Q: How does a binder grip a small protein surface where greasy side chains lie between charged ones, next to a glycine-rich loop that offers mostly backbone? That is the problem posed by this copper chaperone from Pedobacter, and the binder is a nanobody.

Target sequence: METLNLKISGMGSAHCVGVVKDIIVKQDGVAIENIALGQATVSYNPEKVKPETIIQEIEKMGYKVDQ

Starting nanobody: QVQLVESGGGLVQAGGSLRLSCAASGRTSSILAIGWFRQAQGKEREFVATILLRLGLTYYTNSVKGRFTISRDDATNTVYLQMNSLKPEDTAIYYCAALVRGEYLDYADPKSYAYWGQGTQVTVSS

Folding the sequences together gives this model.
Amino acid sequence: METLNLKISGMGSAHCVGVVKDIIVKQDGVAIENIALGQATVSYNPEKVKPETIIQEIEKMGYKVDQ
Amino acid sequence: QVQLVESGGGLVQAGGSLRLSCAASGRTSSILAIGWFRQAQGKEREFVATILLRLGLTYYTNSVKGRFTISRDDATNTVYLQMNSLKPEDTAIYYCAALVRGEYLDYADPKSYAYWGQGTQVTVSS
Repeated sequence: METLNLKISGMGSAHCVGVVKDIIVKQDGVAIENIALGQATVSYNPEKVKPETIIQEIEKMGYKVDQ
Repeated sequence: QVQLVESGGGLVQAGGSLRLSCAASGRTSSILAIGWFRQAQGKEREFVATILLRLGLTYYTNSVKGRFTISRDDATNTVYLQMNSLKPEDTAIYYCAALVRGEYLDYADPKSYAYWGQGTQVTVSS
């Protein structure tokens, strides 16, 4: 498991934290270490998922991830 | 542009059920979420339920959890709100709304929704 730190804009309230959490946990091999407005720390299995895929799924919902 | 048309409102006795429909047309590929809001006489428009179309994730206001179910039919670009165990306090005009890409994406905030239907009246008698 490797660690990915994300800075996420477009999250206007705690509702958005829940949405981002749900997007992340739908992906196989990803777990949330910490999540709050504007940021998430996740652990992932590099044999199952790439960081780019995690970021893309969040951005497909209209949020923006600073890379 | 996106157009939304609600249908399915009406008068129902307490404990009854209604299914609302929201048919979307136009540039529907730009829609990130379809939400239902309601406005009772003399009150502000309030969040009821939303569905995030890409992943099928659904969210509900607490007072409707377990009674209302939001769903979609991608073939017809239609979102449904199944309302069961209706109560007089559910009486309101119900609006569907479309969330498209914008600065803030808060599914529970009416300001996050760019397109709105005309509304359909739901009246629940005791």

A: Nonpolar surface needs covering while the nearby polar groups keep their partners. Every structure and binding effect discussed here is computed, and none is measured. Numbering runs sequentially along each chain, not by an antibody scheme.

At the start, the binder's CDR2 lies across the target's helices: L52 against V19 and M61, R54 against E57 and K60, and L55, L57 and Y59 along the stretch from V19 to K26. Its CDR3 meets the target's G10 loop, H15, G62 and Y63. This design is the current lead, and each new one is built on and compared with whichever leads at the time.

Q: What happens with R54L and L55A in CDR2, plus Y104G and L105G in CDR3?

A: They are predicted to destabilize the complex greatly, leaving no reliable pose. The binder gives up R54's salt bridge to target E57 and the side chains covering target I23, K26, G12 and Y63. The blame cannot be divided among them.

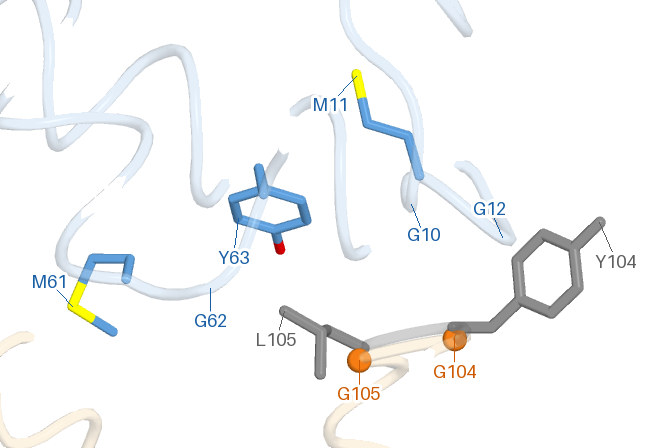
L105G and Y104G, laid onto the earlier pose near target G10, G12 and Y63, with old side chains gray, new ones orange and target residues blue. These views use one predicted model apiece and draw its polar contacts as dashes; only those that persist from model to model count as bonds in the text.

Q: What about E103F and D106G in CDR3?

A: This design comes out behind in the prediction. F103 gains packing against target M61 and Y63, but binder L105 loses its contact with G62 and Y63. Glycine also cannot make D106's hydrogen bonds to target S13 and H15. The new packing apparently fails to repay these losses.

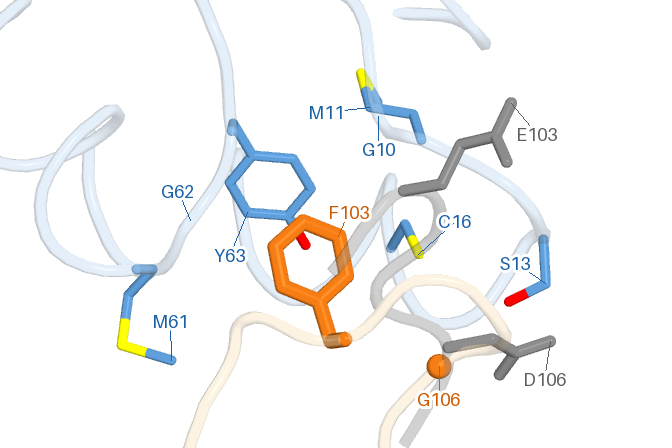
D106G and E103F near target S13, C16, M61 and Y63.

Q: And L57Y in CDR2?

A: It is predicted to stabilize the complex and becomes the current lead. Leucine touches target D22 and K26, while tyrosine also reaches I23. Binder L99 and L105 now meet target M61, although R54 loses its salt bridge. Broader nonpolar coverage probably explains the gain.

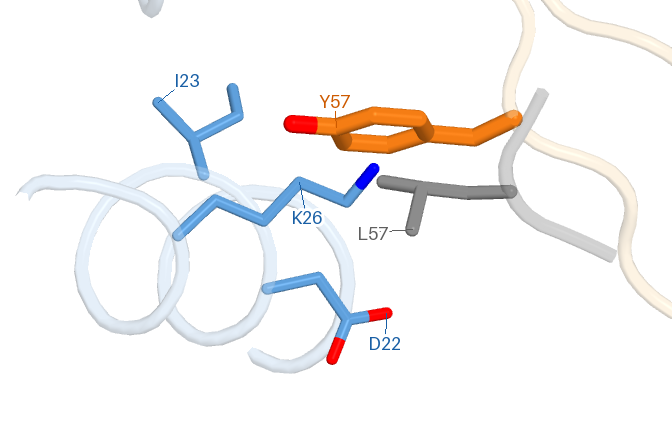
L57Y beside target D22, I23 and K26.

Q: How do Y104D and A108F fare in CDR3?

A: They come out far behind in the prediction, with no dependable placement of the binder. Y104 lies along target G10, M11 and G12, and A108 against H15. Aspartate replaces a flat ring with a charge, and phenylalanine may crowd the histidine; either could be responsible.

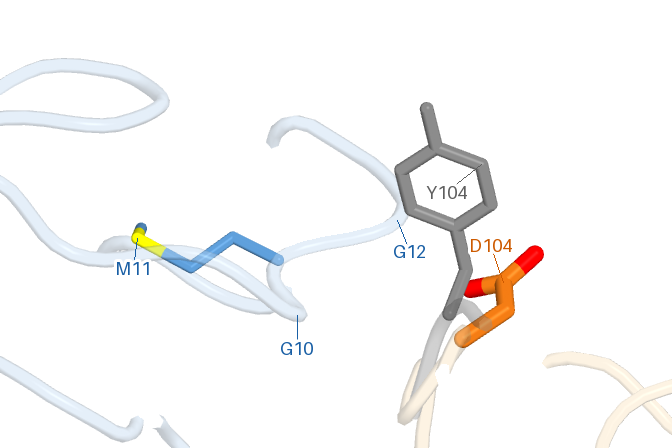
Y104D near target G10, M11 and G12.

Q: What of L32E in CDR1, together with Y59F, L99P and L105M?

A: A large destabilization of the complex is predicted, and the pose is uncertain. Y59F removes the hydroxyl that bonds to target D22. The others alter leucines around target M61, introducing a charge, a backbone constraint and a more flexible chain. No single cause can be picked out.

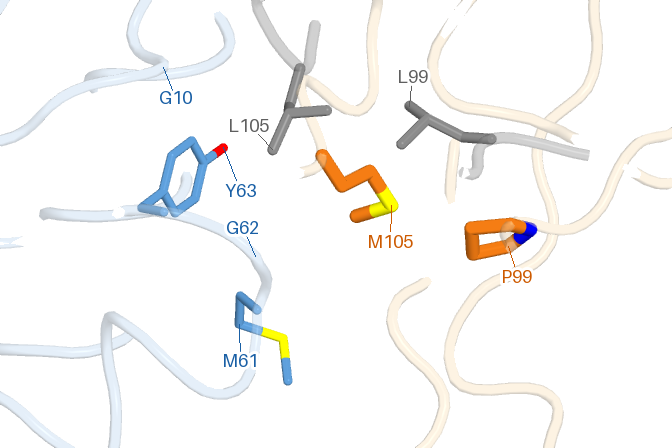
L105M and L99P near target G10, M61, G62 and Y63.

Q: Suppose CDR2 takes L52M and Y59W?

A: The design falls far behind in the prediction and has no trustworthy pose. In the current lead, L52 spans target V19 and M61, while Y59 rests on V19 and bonds to D22. Tryptophan is bulkier and lacks that hydroxyl, a plausible problem, though methionine may contribute.

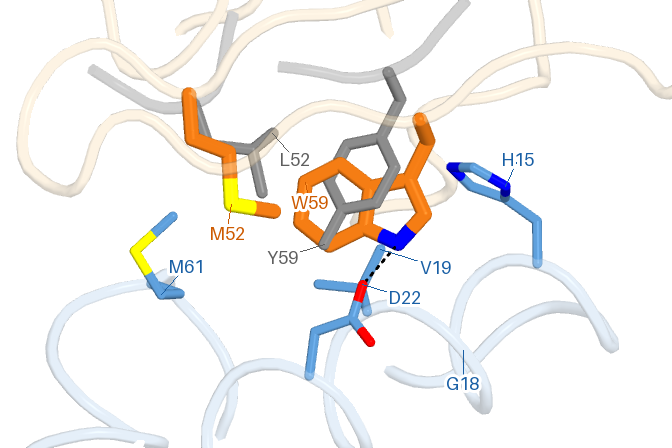
Y59W and L52M near target V19, D22 and M61.

Q: What do T58I in CDR2 and Y104F in CDR3 do?

A: Together they are predicted to stabilize the complex, and both pass into the current lead. Position 58 makes no lasting target contact with either side chain. F104 stays against target M11 and G12 but leaves G10. These contacts do not explain the gain.

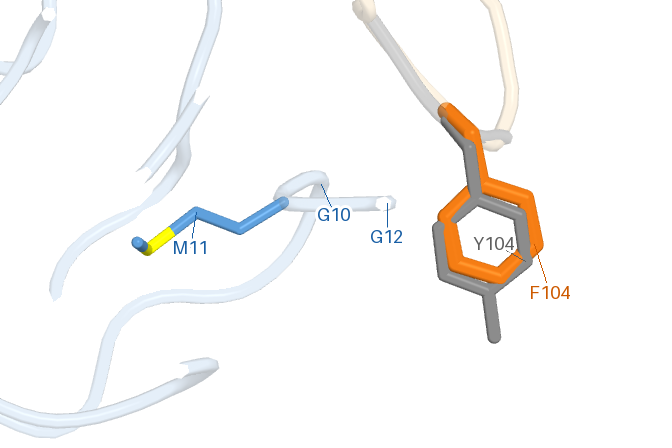
Y104F beside target G10, M11 and G12.

Q: How about L55Y in CDR2?

A: It is predicted to destabilize the complex sharply. Leucine sits between target I23 and K60; tyrosine keeps I23, reaches M61 and hydrogen-bonds to E57. However, binder Y57 leaves target K26, L99 leaves M61, and R101 loses its bond to the G62 backbone. The ring seems to win its contacts by displacing others.

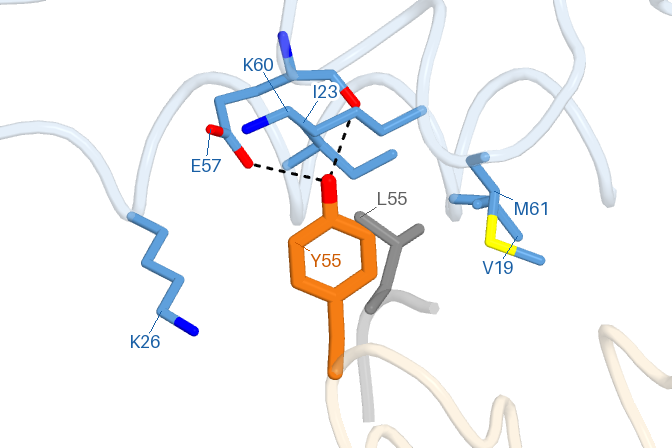
L55Y among target I23, E57, K60 and M61.

Q: What follows from F104Y and L105P in CDR3?

A: The pair lands far behind in the prediction, without a credible pose. L105 covers target M61, G62 and Y63 and makes a backbone hydrogen bond with G10. Proline has no backbone NH and restricts the loop, which may be costly in this setting, since Y104 appears in earlier leads.

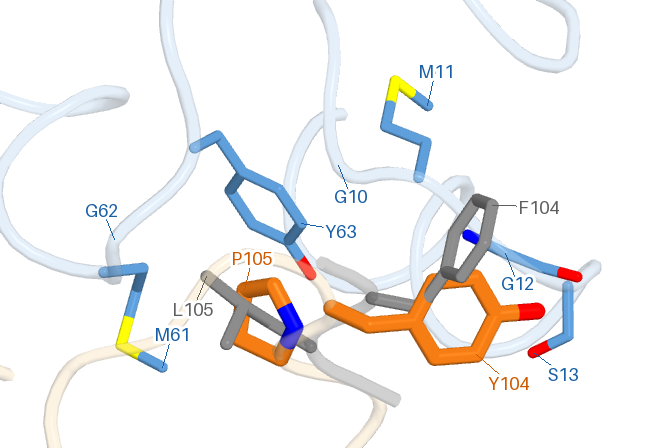
L105P and F104Y near target G10, G12, M61 and Y63.

Q: And L52Y in CDR2?

A: The complex is predicted to be strongly destabilized. Tyrosine touches target V19 and M61 just as leucine does, but binder R54 loses K60, and L55 shifts from I23 and K60 to M61. The larger ring appears to disturb its present neighbors.

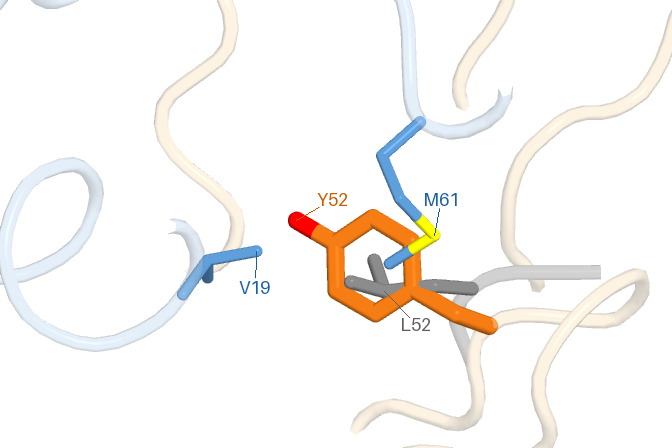
L52Y against target V19 and M61.

Q: What if L52Y comes with R54I, F104G and L105G?

A: That design also comes out far behind in the prediction. Y52 touches target M61 but not V19, and I54 still meets K60. G104 only grazes the target, while G105 keeps the backbone bond to G10 but covers nothing. Lost packing and a looser CDR3 are plausible causes.

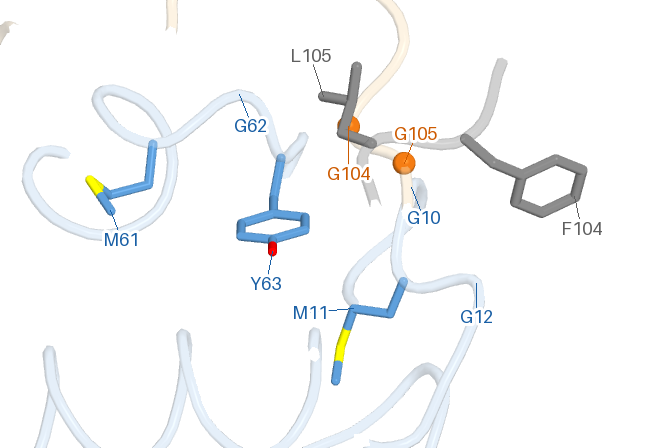
L105G and F104G near target G10, G12, M61 and Y63.

Q: How does R54Y do in CDR2?

A: It is predicted to destabilize the complex considerably. Arginine lies against target K60 despite their like charges, whereas tyrosine hardly reaches it, and binder L99 and L105 both leave target M61. The current lead has no salt bridge here to lose, so arginine's long, flexible shape may be what matters.

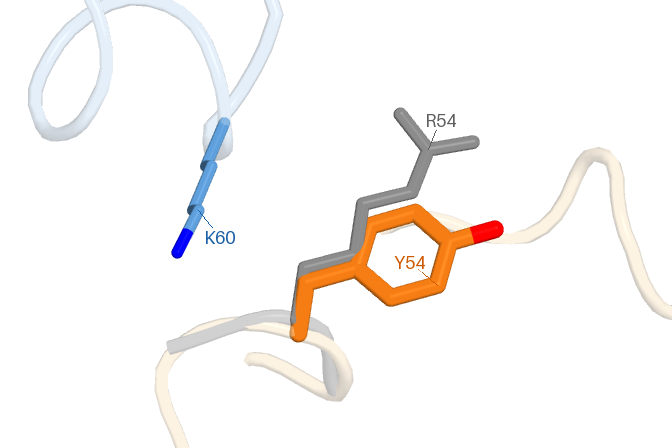
R54Y beside target K60.

Q: What about Y57F in CDR2 with L105D in CDR3?

A: The prediction puts them far behind. F57 keeps tyrosine's contacts with target D22, I23 and K26. D105 loses the packing on target M61, G62 and Y63 and the backbone bonds, merely brushing G10 and C16. A charge at this nonpolar patch is the likelier culprit, though it is not isolated.

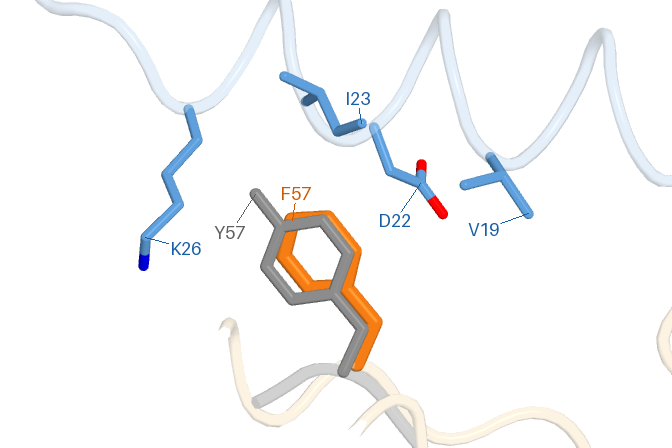
Y57F beside target D22, I23 and K26.

Q: Where do Y59L, F104R, L105V and D106T leave the design?

A: Far behind in the prediction, with its placement unresolved. Y59L forfeits the hydrogen bond to target D22, and D106T removes the carboxylate that bonds to S13. Arginine brings charge beside target M11, and valine shortens the reach toward Y63. Any of these could contribute.

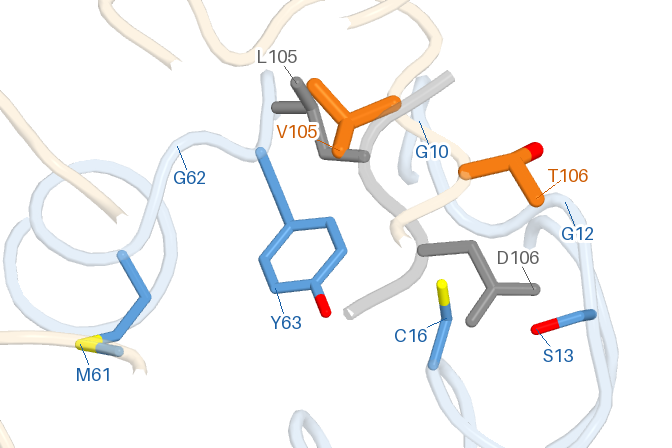
L105V and D106T near target S13, C16, M61 and Y63.

Q: And L32V in CDR1 with L99N in CDR3?

A: They are predicted to destabilize the complex severely, and no convincing pose emerges. L32 only skims target K60, M61 and G62, while L99 rests on M61. Smaller or more polar side chains may cover that methionine poorly, or alter how the binder's loops are supported.

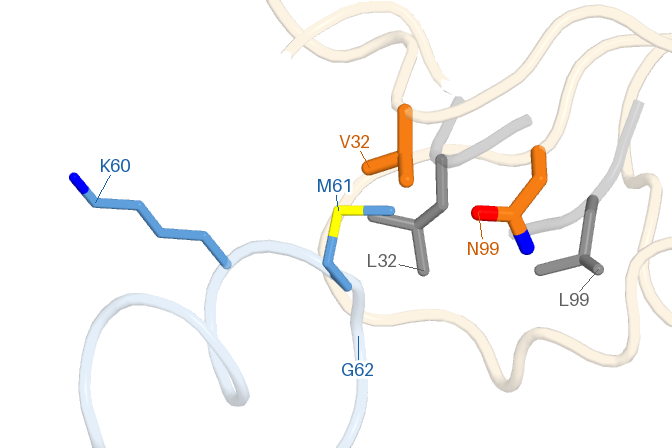
L32V and L99N near target K60, M61 and G62.

Q: What does the reversal Y57L do?

A: It comes out behind in the prediction. Leucine keeps target D22 but loses I23 and K26, and binder R101 loses its bond to the G62 backbone. This fits the idea that, with these neighbors, the ring covers the helix better.

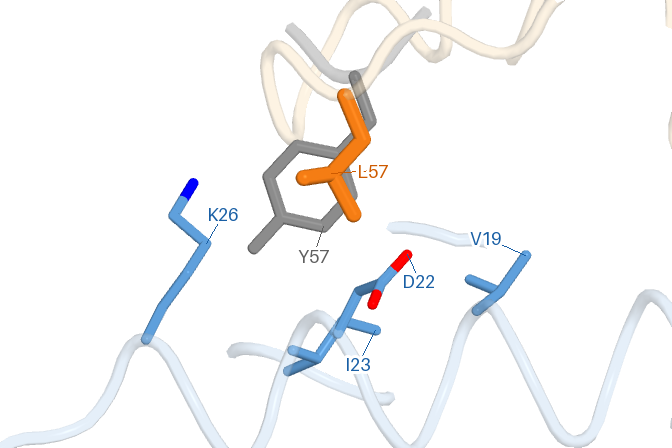
Y57L beside target D22, I23 and K26.

Q: What happens when L52Y, Y57L, F104Y and L105P are combined?

A: The combination is predicted to stabilize the complex and becomes the current lead. Y52 spans target V19 and M61, L57 touches D22 and K26, and R54 regains its salt bridge to E57. P105 gives up the backbone bonds but packs against target G10 and Y63, while Y104 has no persistent contact.

L52Y alone, Y57L alone and the CDR3 pair each come out behind, so their effects do not simply add. Perhaps the smaller L57 lets CDR2 accommodate Y52, in a position that also suits the proline, but the contacts do not establish this.

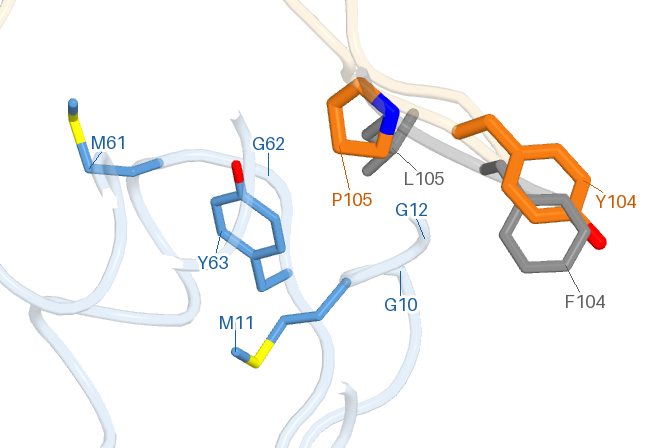
L105P and F104Y near target G10, G12, M61 and Y63.

Q: Which design is best overall?

A: That last one, which comes out far ahead of the start in the prediction, with a confidently modelled interface. Its net substitutions are L52Y, T58I and L105P.

Final nanobody: QVQLVESGGGLVQAGGSLRLSCAASGRTSSILAIGWFRQAQGKEREFVATIYLRLGLIYYTNSVKGRFTISRDDATNTVYLQMNSLKPEDTAIYYCAALVRGEYPDYADPKSYAYWGQGTQVTVSS

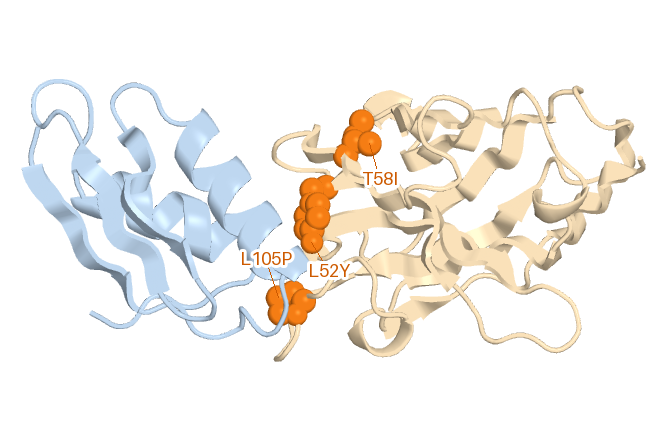
The whole final complex, with the target pale blue, the binder pale orange and side chains that differ from the start as orange spheres.

Q: So what does this target want from a binder?

A: The predictions favor nonpolar cover for target V19, I23 and M61, supplied by binder L32, Y52 and L55, with Y107 and A108 against target H15. Around that core they favor retaining polar partners: binder Y59 for target D22, D106 for S13 and H15, and a long, flexible R54 beside E57 and K60. Support for Y59 and D106 comes only from grouped substitutions, and Y107 is never varied.

Near target G10 and Y63, they favor a nonpolar side chain at binder position 105, leucine or proline depending on the rest. Every lead keeps a ring at 104, though it need not touch the target. Positions 52 and 57 seem best chosen together: leucine with tyrosine, or tyrosine with leucine when P105 is also present.

The predictions disfavor tyrosine at binder positions 54 and 55, and designs that put glycine or charge at 104 and 105. A new contact is worth little here if it costs the neighbors theirs.